# Reading a Binder Interface on a Methyltransferase

The target is a methyltransferase from Planomonospora, and the sequence shown may be one domain of it. Enzymes of this family transfer methyl groups onto other molecules.

Target sequence: MTPDPVSAPPLEAELARAWLRRWDARQERYVADREGRFTVIGDVLVHALAGCARPFVLDLGCGPGSLSVRVAGRLPSAQVVGVDSDPLLLALARGACPRAVRFVEADLRLPGWSALLVRGYRRAARMLRRTCVSSPVR

The binder is a 71-residue miniprotein, and its changes are followed one mutant at a time.

Starting binder: PPKISAIVIRLKLSPSSYTFLVVIGPDDDDDDDDDEDERAVASILDSVDPLISASAASNDDDDMSTSFYSA

Co-folded model of the target and the binder:
């Protein structure tokens, strides 16, 4: 049995990260100060969420995970979920990002995407409550 | 009483489309009713859906905007 090229297994992490670096470099040519946008977003989130133990972060239209990986790096306790309609880009994102970052295939132009993501929030909230309840201090 | 707050950032990270970053933080009262929290999250996400649709239809040159929500 041979997988077709579109549905190939996820890339190894080093290869996926190399692809993402090349993708980021290419996009920089077309999006003004793109790396600066990541810095500003990270600074804003770190400041705005300083008192929040486990924020829930949705990267809608995540592509190969450029923003998701950076958010996960700046907010290591965040529950990050990336959403995109392109399964090839999501395969790259899953390879490039930490395993804790989740990726959902959905078309944001179609109805129903928010219901899928609310279900994901329910699972994350349950895990957060279990963590708080089982705190070692108490 | 519990409240959920959200930050919604719309930005371009590729020339052809917008990315929407939605950040939802649980409030300081995290022992509250999961069903009410779920409804608040659903309300926030329903508020984002029209922004996605409007951006897809727009020739807007505005590359980044931020909105804040409180449930």
């Amino acid at each position: 049995m041979t997988p077709d090229p579109v549905s190939a297994p996820p890339l190894e992490a080093e290869l996926a990260r190399a692809w993402l670096r090349r993708w980021d470099a290419r996009q920089e040519r077309y999006v003004a100060d793109r790396e600066g946008r990541f810095t500003v977003i990270g600074d804003v989130l770190v400041h705005a969420l300083a008192g929040c133990a486990r924020p829930f972060v949705l990267d809608l239209g995540c592509g190969p995970g450029s923003l998701s990986v950076r958010v996960a790096g700046r907010l290591p306790s965040a529950q990050v979920v990336g959403v995109d309609s392109d399964p090839l880009l999501l395969a790259l994102a899953r390879g490039a990002c930490p395993r804790a970052v989740r990726f959902v295939e959905a078309d944001l132009r179609l109805p129903g995407w928010s219901a899928l993501l609310v279900r994901g929030y329910r699972r994350a909230a349950r895990m957060l409550r279990r963590t708080c309840v089982s705190s070692p201090v108490r | 009483p519990p409240k959920i707050s959200a930050i919604v950032i719309r930005l371009k990270l590729s020339p052809s489309s917008y990315t929407f970053l939605v950040v939802i933080g649980p409030d300081d009262d995290d022992d509250d009713d999961d069903d009410e929290d779920e409804r608040a999250v659903a309300s926030i996400l329903d508020s984002v859906d029209p922004l996605i649709s409007a951006s897809a239809a727009s020739n807007d040159d505005d590359d980044m905007s931020t909105s804040f929500y409180s449930a």

The site combines a greasy surface with a rim of positive charge. Target strand residues F56 to L60 form an edge, nonpolar helix residues such as F38, I41, L45 and L67 lie nearby, and arginines including R34, R37, R122 and R129 surround them. In the starting model, binder strand 2 pairs with the target's edge, while binder helix 1 runs past R122 and W113. Structures and binding effects alike are computed from models, and no experiment has yet tested them.

Each mutant is compared with the reference, meaning the best design so far.

## Mutant 1

What would you expect if K12L and L13W were applied to the binder and then tested against the target? Expect much weaker predicted binding; the reference stays. Both positions lie in the loop after strand 1. In the reference, K12 and L13 make backbone hydrogen bonds to the target's R37 and R34, and the L13 side chain packs against F38 and L67. With the mutations, the model no longer places either residue dependably. Tryptophan's bulk may be too much for leucine's place, though K12L changed alongside it.

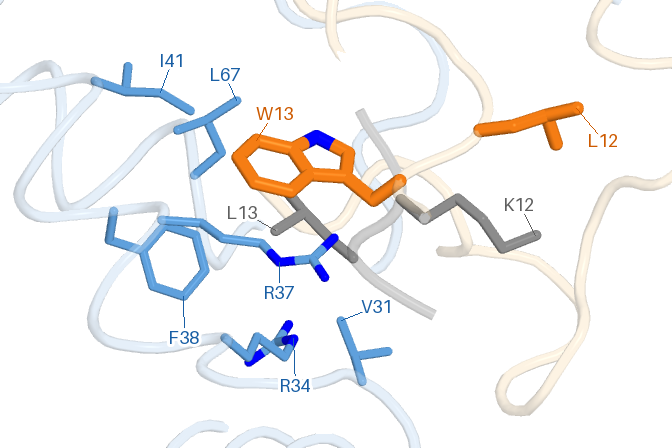
K12L and L13W laid onto the earlier design's pose, near target R34, R37, F38 and L67; old side chains gray, new ones orange, target residues blue. The close-ups each come from a single predicted structure, whose polar contacts are dashed; the text follows the consensus of the predictions, so the two can differ.

## Mutant 2

Does the binder bind the target better with K12R and L13F? No, worse, by prediction, so the reference is unchanged. Both backbone hydrogen bonds survive, to R37 and R34. F13 still packs on F38 and L67 and now also touches R34 and R37. Elsewhere, binder L21 loses D59 and M64 loses R37. Perhaps the larger aromatic side chain gains its own contacts at its neighbors' expense, but the two mutations are not separated.

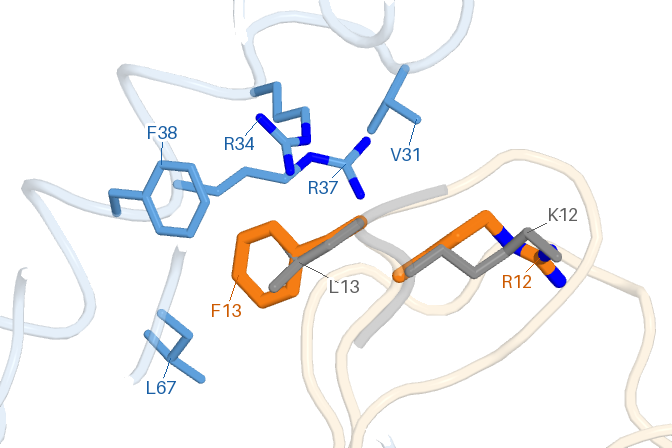
K12R and L13F, with target residues R34, R37, F38 and L67.

## Mutant 3

Say we engineered F20N and L21S into the binder. Gain, loss, or no real change in predicted binding? A large loss, and the reference stands. These are neighbors in strand 2. F20 pairs backbone to backbone with the target's L60 and packs on it, while L21 covers V57, D59 and L67. Afterwards, neither N20 nor S21 has a reliable modeled position. A likely reason is that small polar side chains replace greasy ones against a largely nonpolar surface.

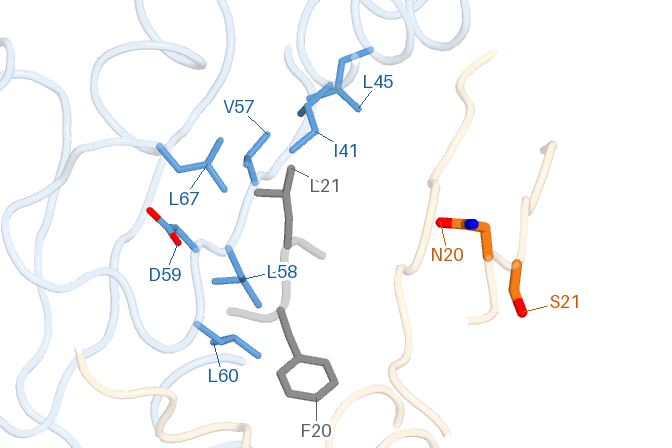
F20N and L21S laid onto the earlier design's pose, near target V57, L58, D59, L60 and L67.

## Mutant 4

What would you expect if S53K and D63P were applied to the binder and then tested against the target? Expect stronger binding, according to the model; this mutant becomes the reference. S53, in helix 1, has no steady target contact, whereas K53 hydrogen-bonds to the backbone of L108 and packs on R109. In a loop, D63 gives up its salt bridge and packing with R37, and P63 only grazes that arginine. M64 also gains contact with I41. Lysine's greater length plausibly explains its new reach, but the gain belongs to the pair.

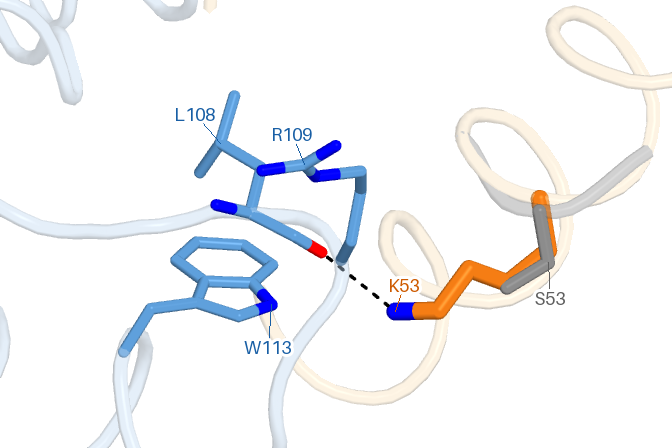
S53K, with target residues L108, R109 and W113.

## Mutant 5

Does the binder bind the target better with L13R, I24T and D49E? No, it is predicted to be far worse, and the reference is kept. Before the change, L13 packs on F38 and L67, I24 in strand 2 pairs with the backbone of F56 and packs on it, and D49 in helix 1 hydrogen-bonds to W113. None of the three new residues is placed with confidence. R13 would bring positive charge to a greasy spot beside R34, a plausible problem, but the other two mutations could matter as well.

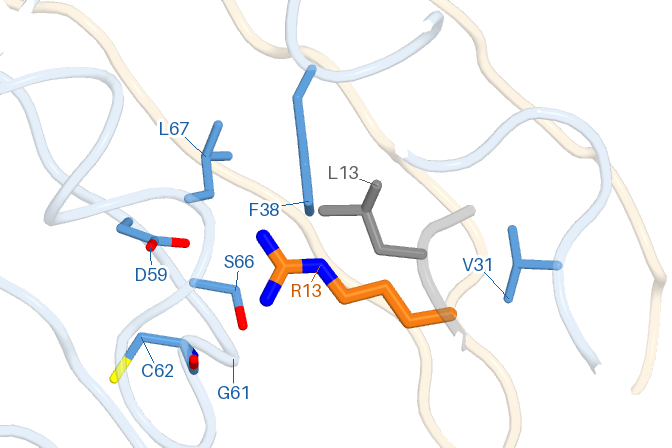
L13R, with target residues F38, D59, G61 and L67.

## Mutant 6

Say we engineered G25M and E38A into the binder. Gain, loss, or no real change in predicted binding? Gain, and the reference now carries both mutations. G25, in strand 2, merely grazes C52 and P55; M25 packs on L49 and C52. In helix 1, E38 has a salt bridge with R122 and packs on V118, while A38 keeps only packing on R122. Methionine probably helps by offering a nonpolar side chain where glycine has none. How much E38A adds or costs remains unknown.

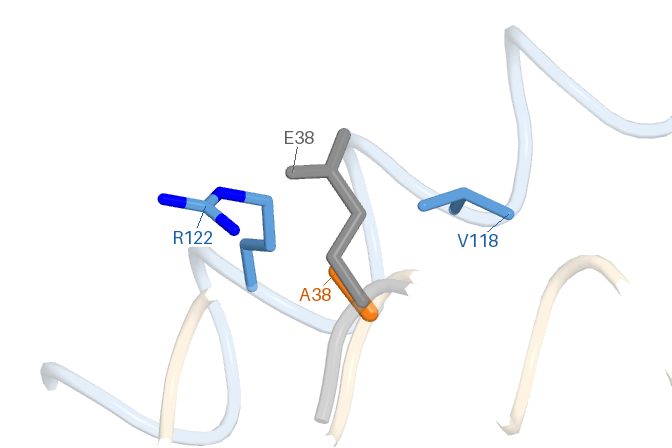
E38A, with target residues V118 and R122.

## Mutant 7

What would you expect if K12D, T19L and D34W were applied to the binder and then tested against the target? Expect much weaker binding, by prediction; the reference does not move. D12 keeps the backbone hydrogen bond to R37 and adds a salt bridge to it. In strand 2, T19 hydrogen-bonds to the backbone of G61, but L19 only packs there. At helix 1, D34 loses its salt bridge with R129 and its backbone hydrogen bond to R122; W34 packs on R122 and A125 instead. The whole pose shifts, and I9, L13 and P15 lose contacts with I41, L67 and Y30. Losing a negative charge among arginines may contribute, though three mutations are entangled.

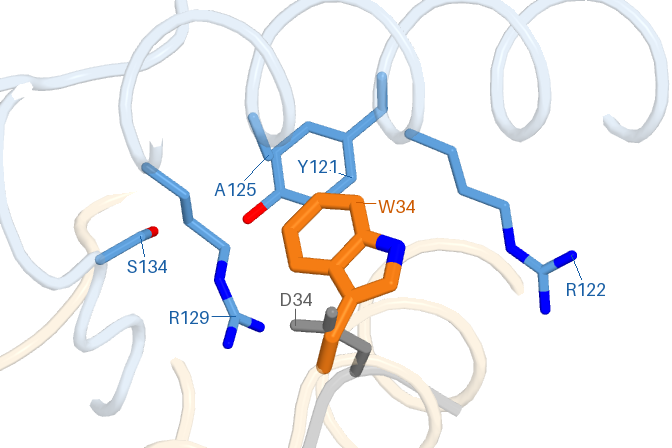
D34W, with target residues Y121, R122, A125 and R129.

## Mutant 8

Does the binder bind the target better with I24L, D34E and P63D? No, about the same, in the model's estimate, so none is carried forward. L24 keeps both the backbone pairing and the packing with F56. E34 exchanges the salt bridge with R129 for one with R126, and D63 forms one with R37. L13 gains R34, while I9 loses I41. The like-for-like swaps, greasy for greasy and acid for acid, may explain why so little changes.

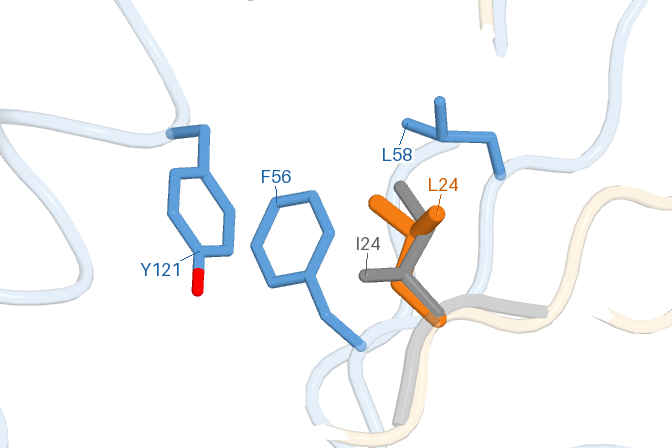
I24L, with target residues F56, L58 and Y121.

## Mutant 9

Say we engineered I24L, D34E and S67Y into the binder. Gain, loss, or no real change in predicted binding? Gain, and all three mutations enter the reference. L24 again pairs with F56 and now packs on Y121 too. E34 again bridges to R126, and L21 adds contact with V71. Y67, in strand 3, touches nothing steadily, just as S67 did. Mutant 8 shared the first two mutations without improving, so the contacts do not fully explain this result.

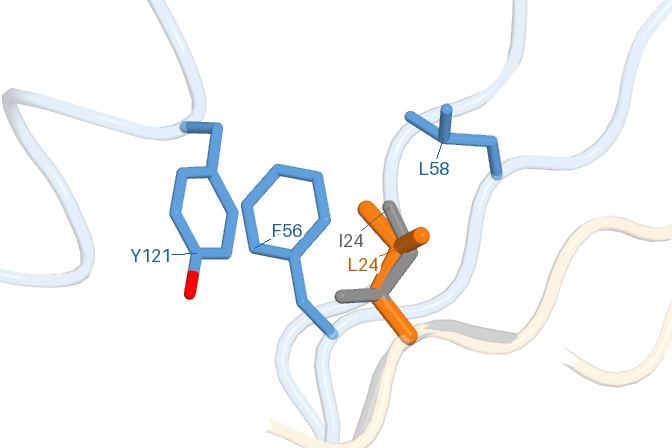
I24L, with target residues F56, L58 and Y121.

## Mutant 10

What would you expect if S5T, D27N and D33T were applied to the binder and then tested against the target? Expect roughly unchanged binding, by prediction; the reference remains. S5 is in strand 1, and D27 and D33 are in the loop between strand 2 and helix 1. None has a steady target contact before or after, which probably accounts for the small effect.

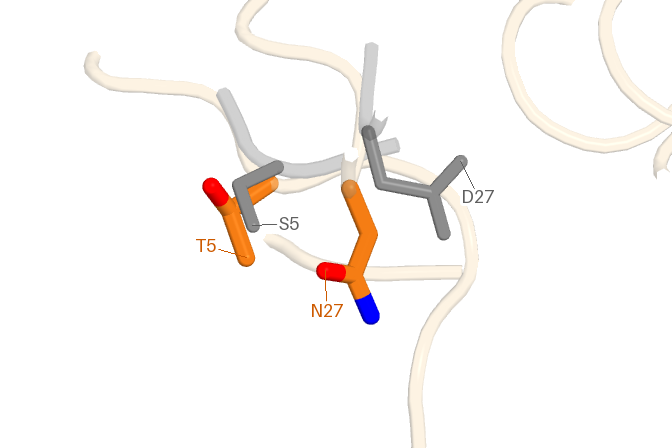
S5T and D27N, with no target residue close enough to be drawn.

## Mutant 11

Does the binder bind the target better with S16G and D30N? No, about the same, as predicted, and the reference is retained. Both residues sit in loops, and neither the old nor the new side chains make steady target contact. Again, there is little at the interface for these mutations to alter.

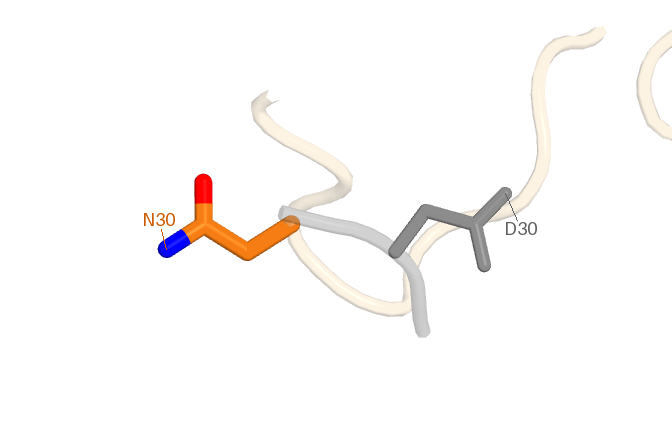
D30N, with the old binder laid onto the new pose and no target residue close enough to be drawn.

## Mutant 12

Say we engineered S14D, L21I and L45V into the binder. Gain, loss, or no real change in predicted binding? Loss, so the reference stays put. In its loop, D14 gains a hydrogen bond to Q27, which S14 only brushed. In strand 2, L21 packs on V57, D59, L67 and V71, but I21 reaches only I41 and L67. In helix 1, V45 keeps W113 and S114 but loses L58. The reduced greasy coverage at 21 and 45 may outweigh the new polar contact.

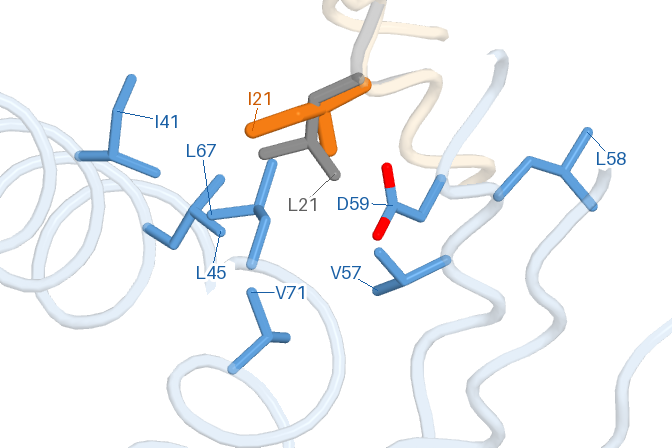
L21I, with target residues I41, V57, D59, L67 and V71.

## Mutant 13

What would you expect if D32G and P63D were applied to the binder and then tested against the target? Expect roughly unchanged binding, on the model's evidence; the reference holds. D32, in the loop before helix 1, has a salt bridge with R129 that G32 cannot make, since glycine has no charged side chain. This time D63 finds no steady contact. L13 gains R37, and L24 loses Y121. The contacts do not show why losing a salt bridge costs so little here.

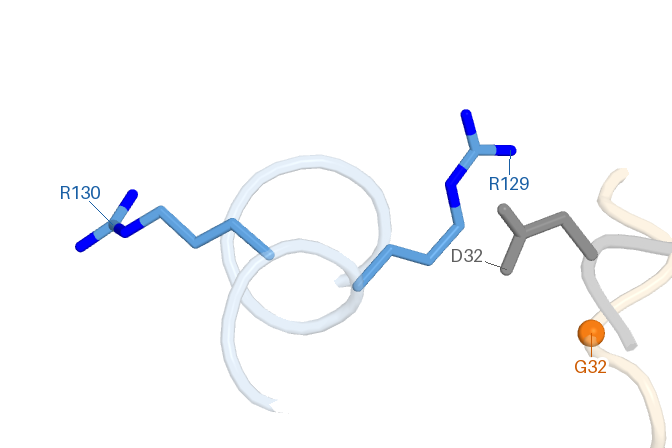
D32G, with target residues R129 and R130.

## Mutant 14

Does the binder bind the target better with L45E and D46N? No, the prediction is far worse, and the reference is kept. In helix 1, L45 packs on L58, W113 and S114. E45 makes hydrogen bonds to S114 and to the backbone of G112, W113 and S114, but loses L58. D46 only grazed S114, and N46 has no steady contact. The pose shifts: V41 and S43 gain hydrogen bonds, while E34 and D35 lose salt bridges with R126 and R122. Placing a charge where a greasy side chain met L58 is a likely drawback.

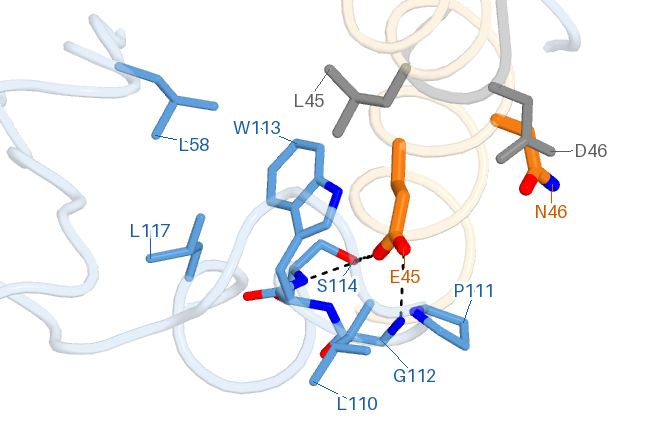
L45E and D46N, with target residues L58, G112, W113 and S114.

## Mutant 15

Say we engineered S16G, D33T and N59K into the binder. Gain, loss, or no real change in predicted binding? No real change, and the reference carries on. All three positions are in loops without steady target contact. T33 just grazes R129, and K59 reaches nothing. S14 gains a hydrogen bond to Q27, with no visible benefit in the prediction.

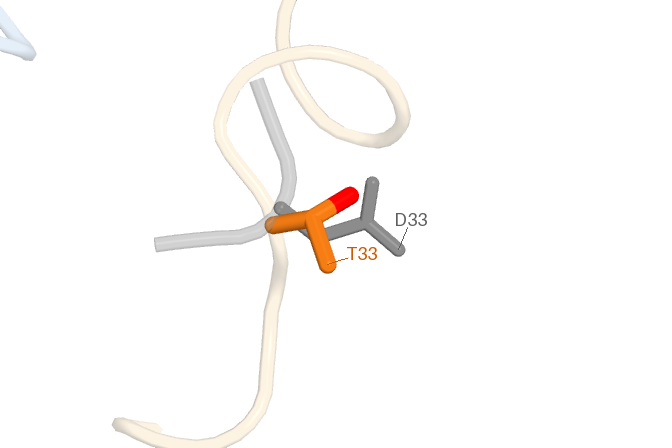
D33T, with no target residue close enough to be drawn.

## Mutant 16

What would you expect if L11I and F20W were applied to the binder and then tested against the target? Expect about the same binding, by prediction; the reference is not replaced. In strand 1, I11 keeps L11's packing on I41 and adds R37. In strand 2, W20 preserves the backbone pairing and packing with L60. I9 and M64 lose I41, and L21 loses V71. Both replacements stay nonpolar, which may be why the effect is small.

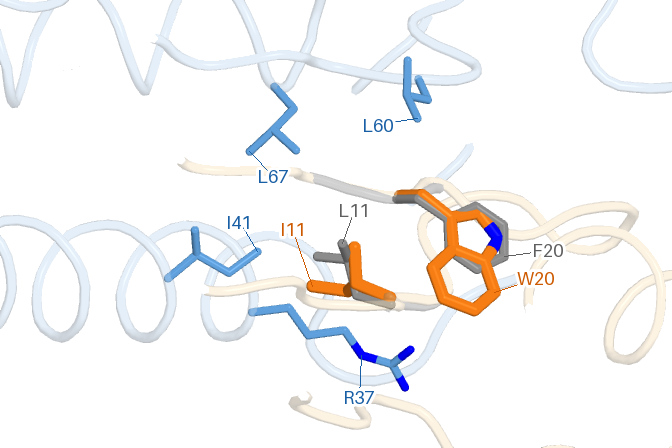
L11I and F20W, with target residues R37, I41, L60 and L67.

## The Final Design

The best design is mutant 9, carrying S53K, D63P, G25M, E38A, I24L, D34E and S67Y. It is predicted to bind far better than the starting binder.

Final binder: PPKISAIVIRLKLSPSSYTFLVVLMPDDDDDDDEDEDARAVASILDSVDPLIKASAASNDDDPMSTYFYSA

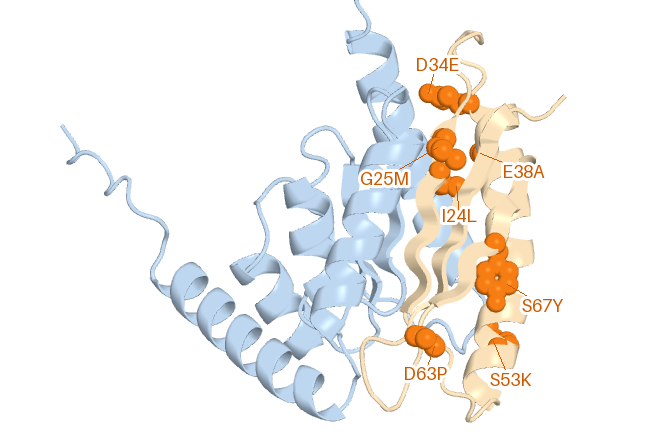
The whole final complex, target pale blue and binder pale orange, with side chains that differ from the start as orange spheres.

## What This Target Wants From a Binder

The predictions favor a greasy strand 2 along the target's F56 to L60 edge. Position 20 suits a large aromatic side chain, with F and W about equal, while N appears only in a badly weakened mutant. Leucine is the safest choice at 13, 21 and 45: every replacement tried there came in a weaker mutant, though always alongside other mutations. At 24, I and L both keep the pairing with F56, and at 25 methionine fills space that glycine leaves empty.

On helix 1, K53 reaches L108 and R109, and D49 bonds to W113. Acids at 32, 34 and 35 suit the arginine rim, yet no single salt bridge looks decisive: E38A came with a gain, and D32G with no real change.

What to avoid, then, is polar or charged side chains in the greasy center, and oversized ones at 13. Mutations that never touch the target mostly change little, with S67Y, part of an improved mutant, an open question.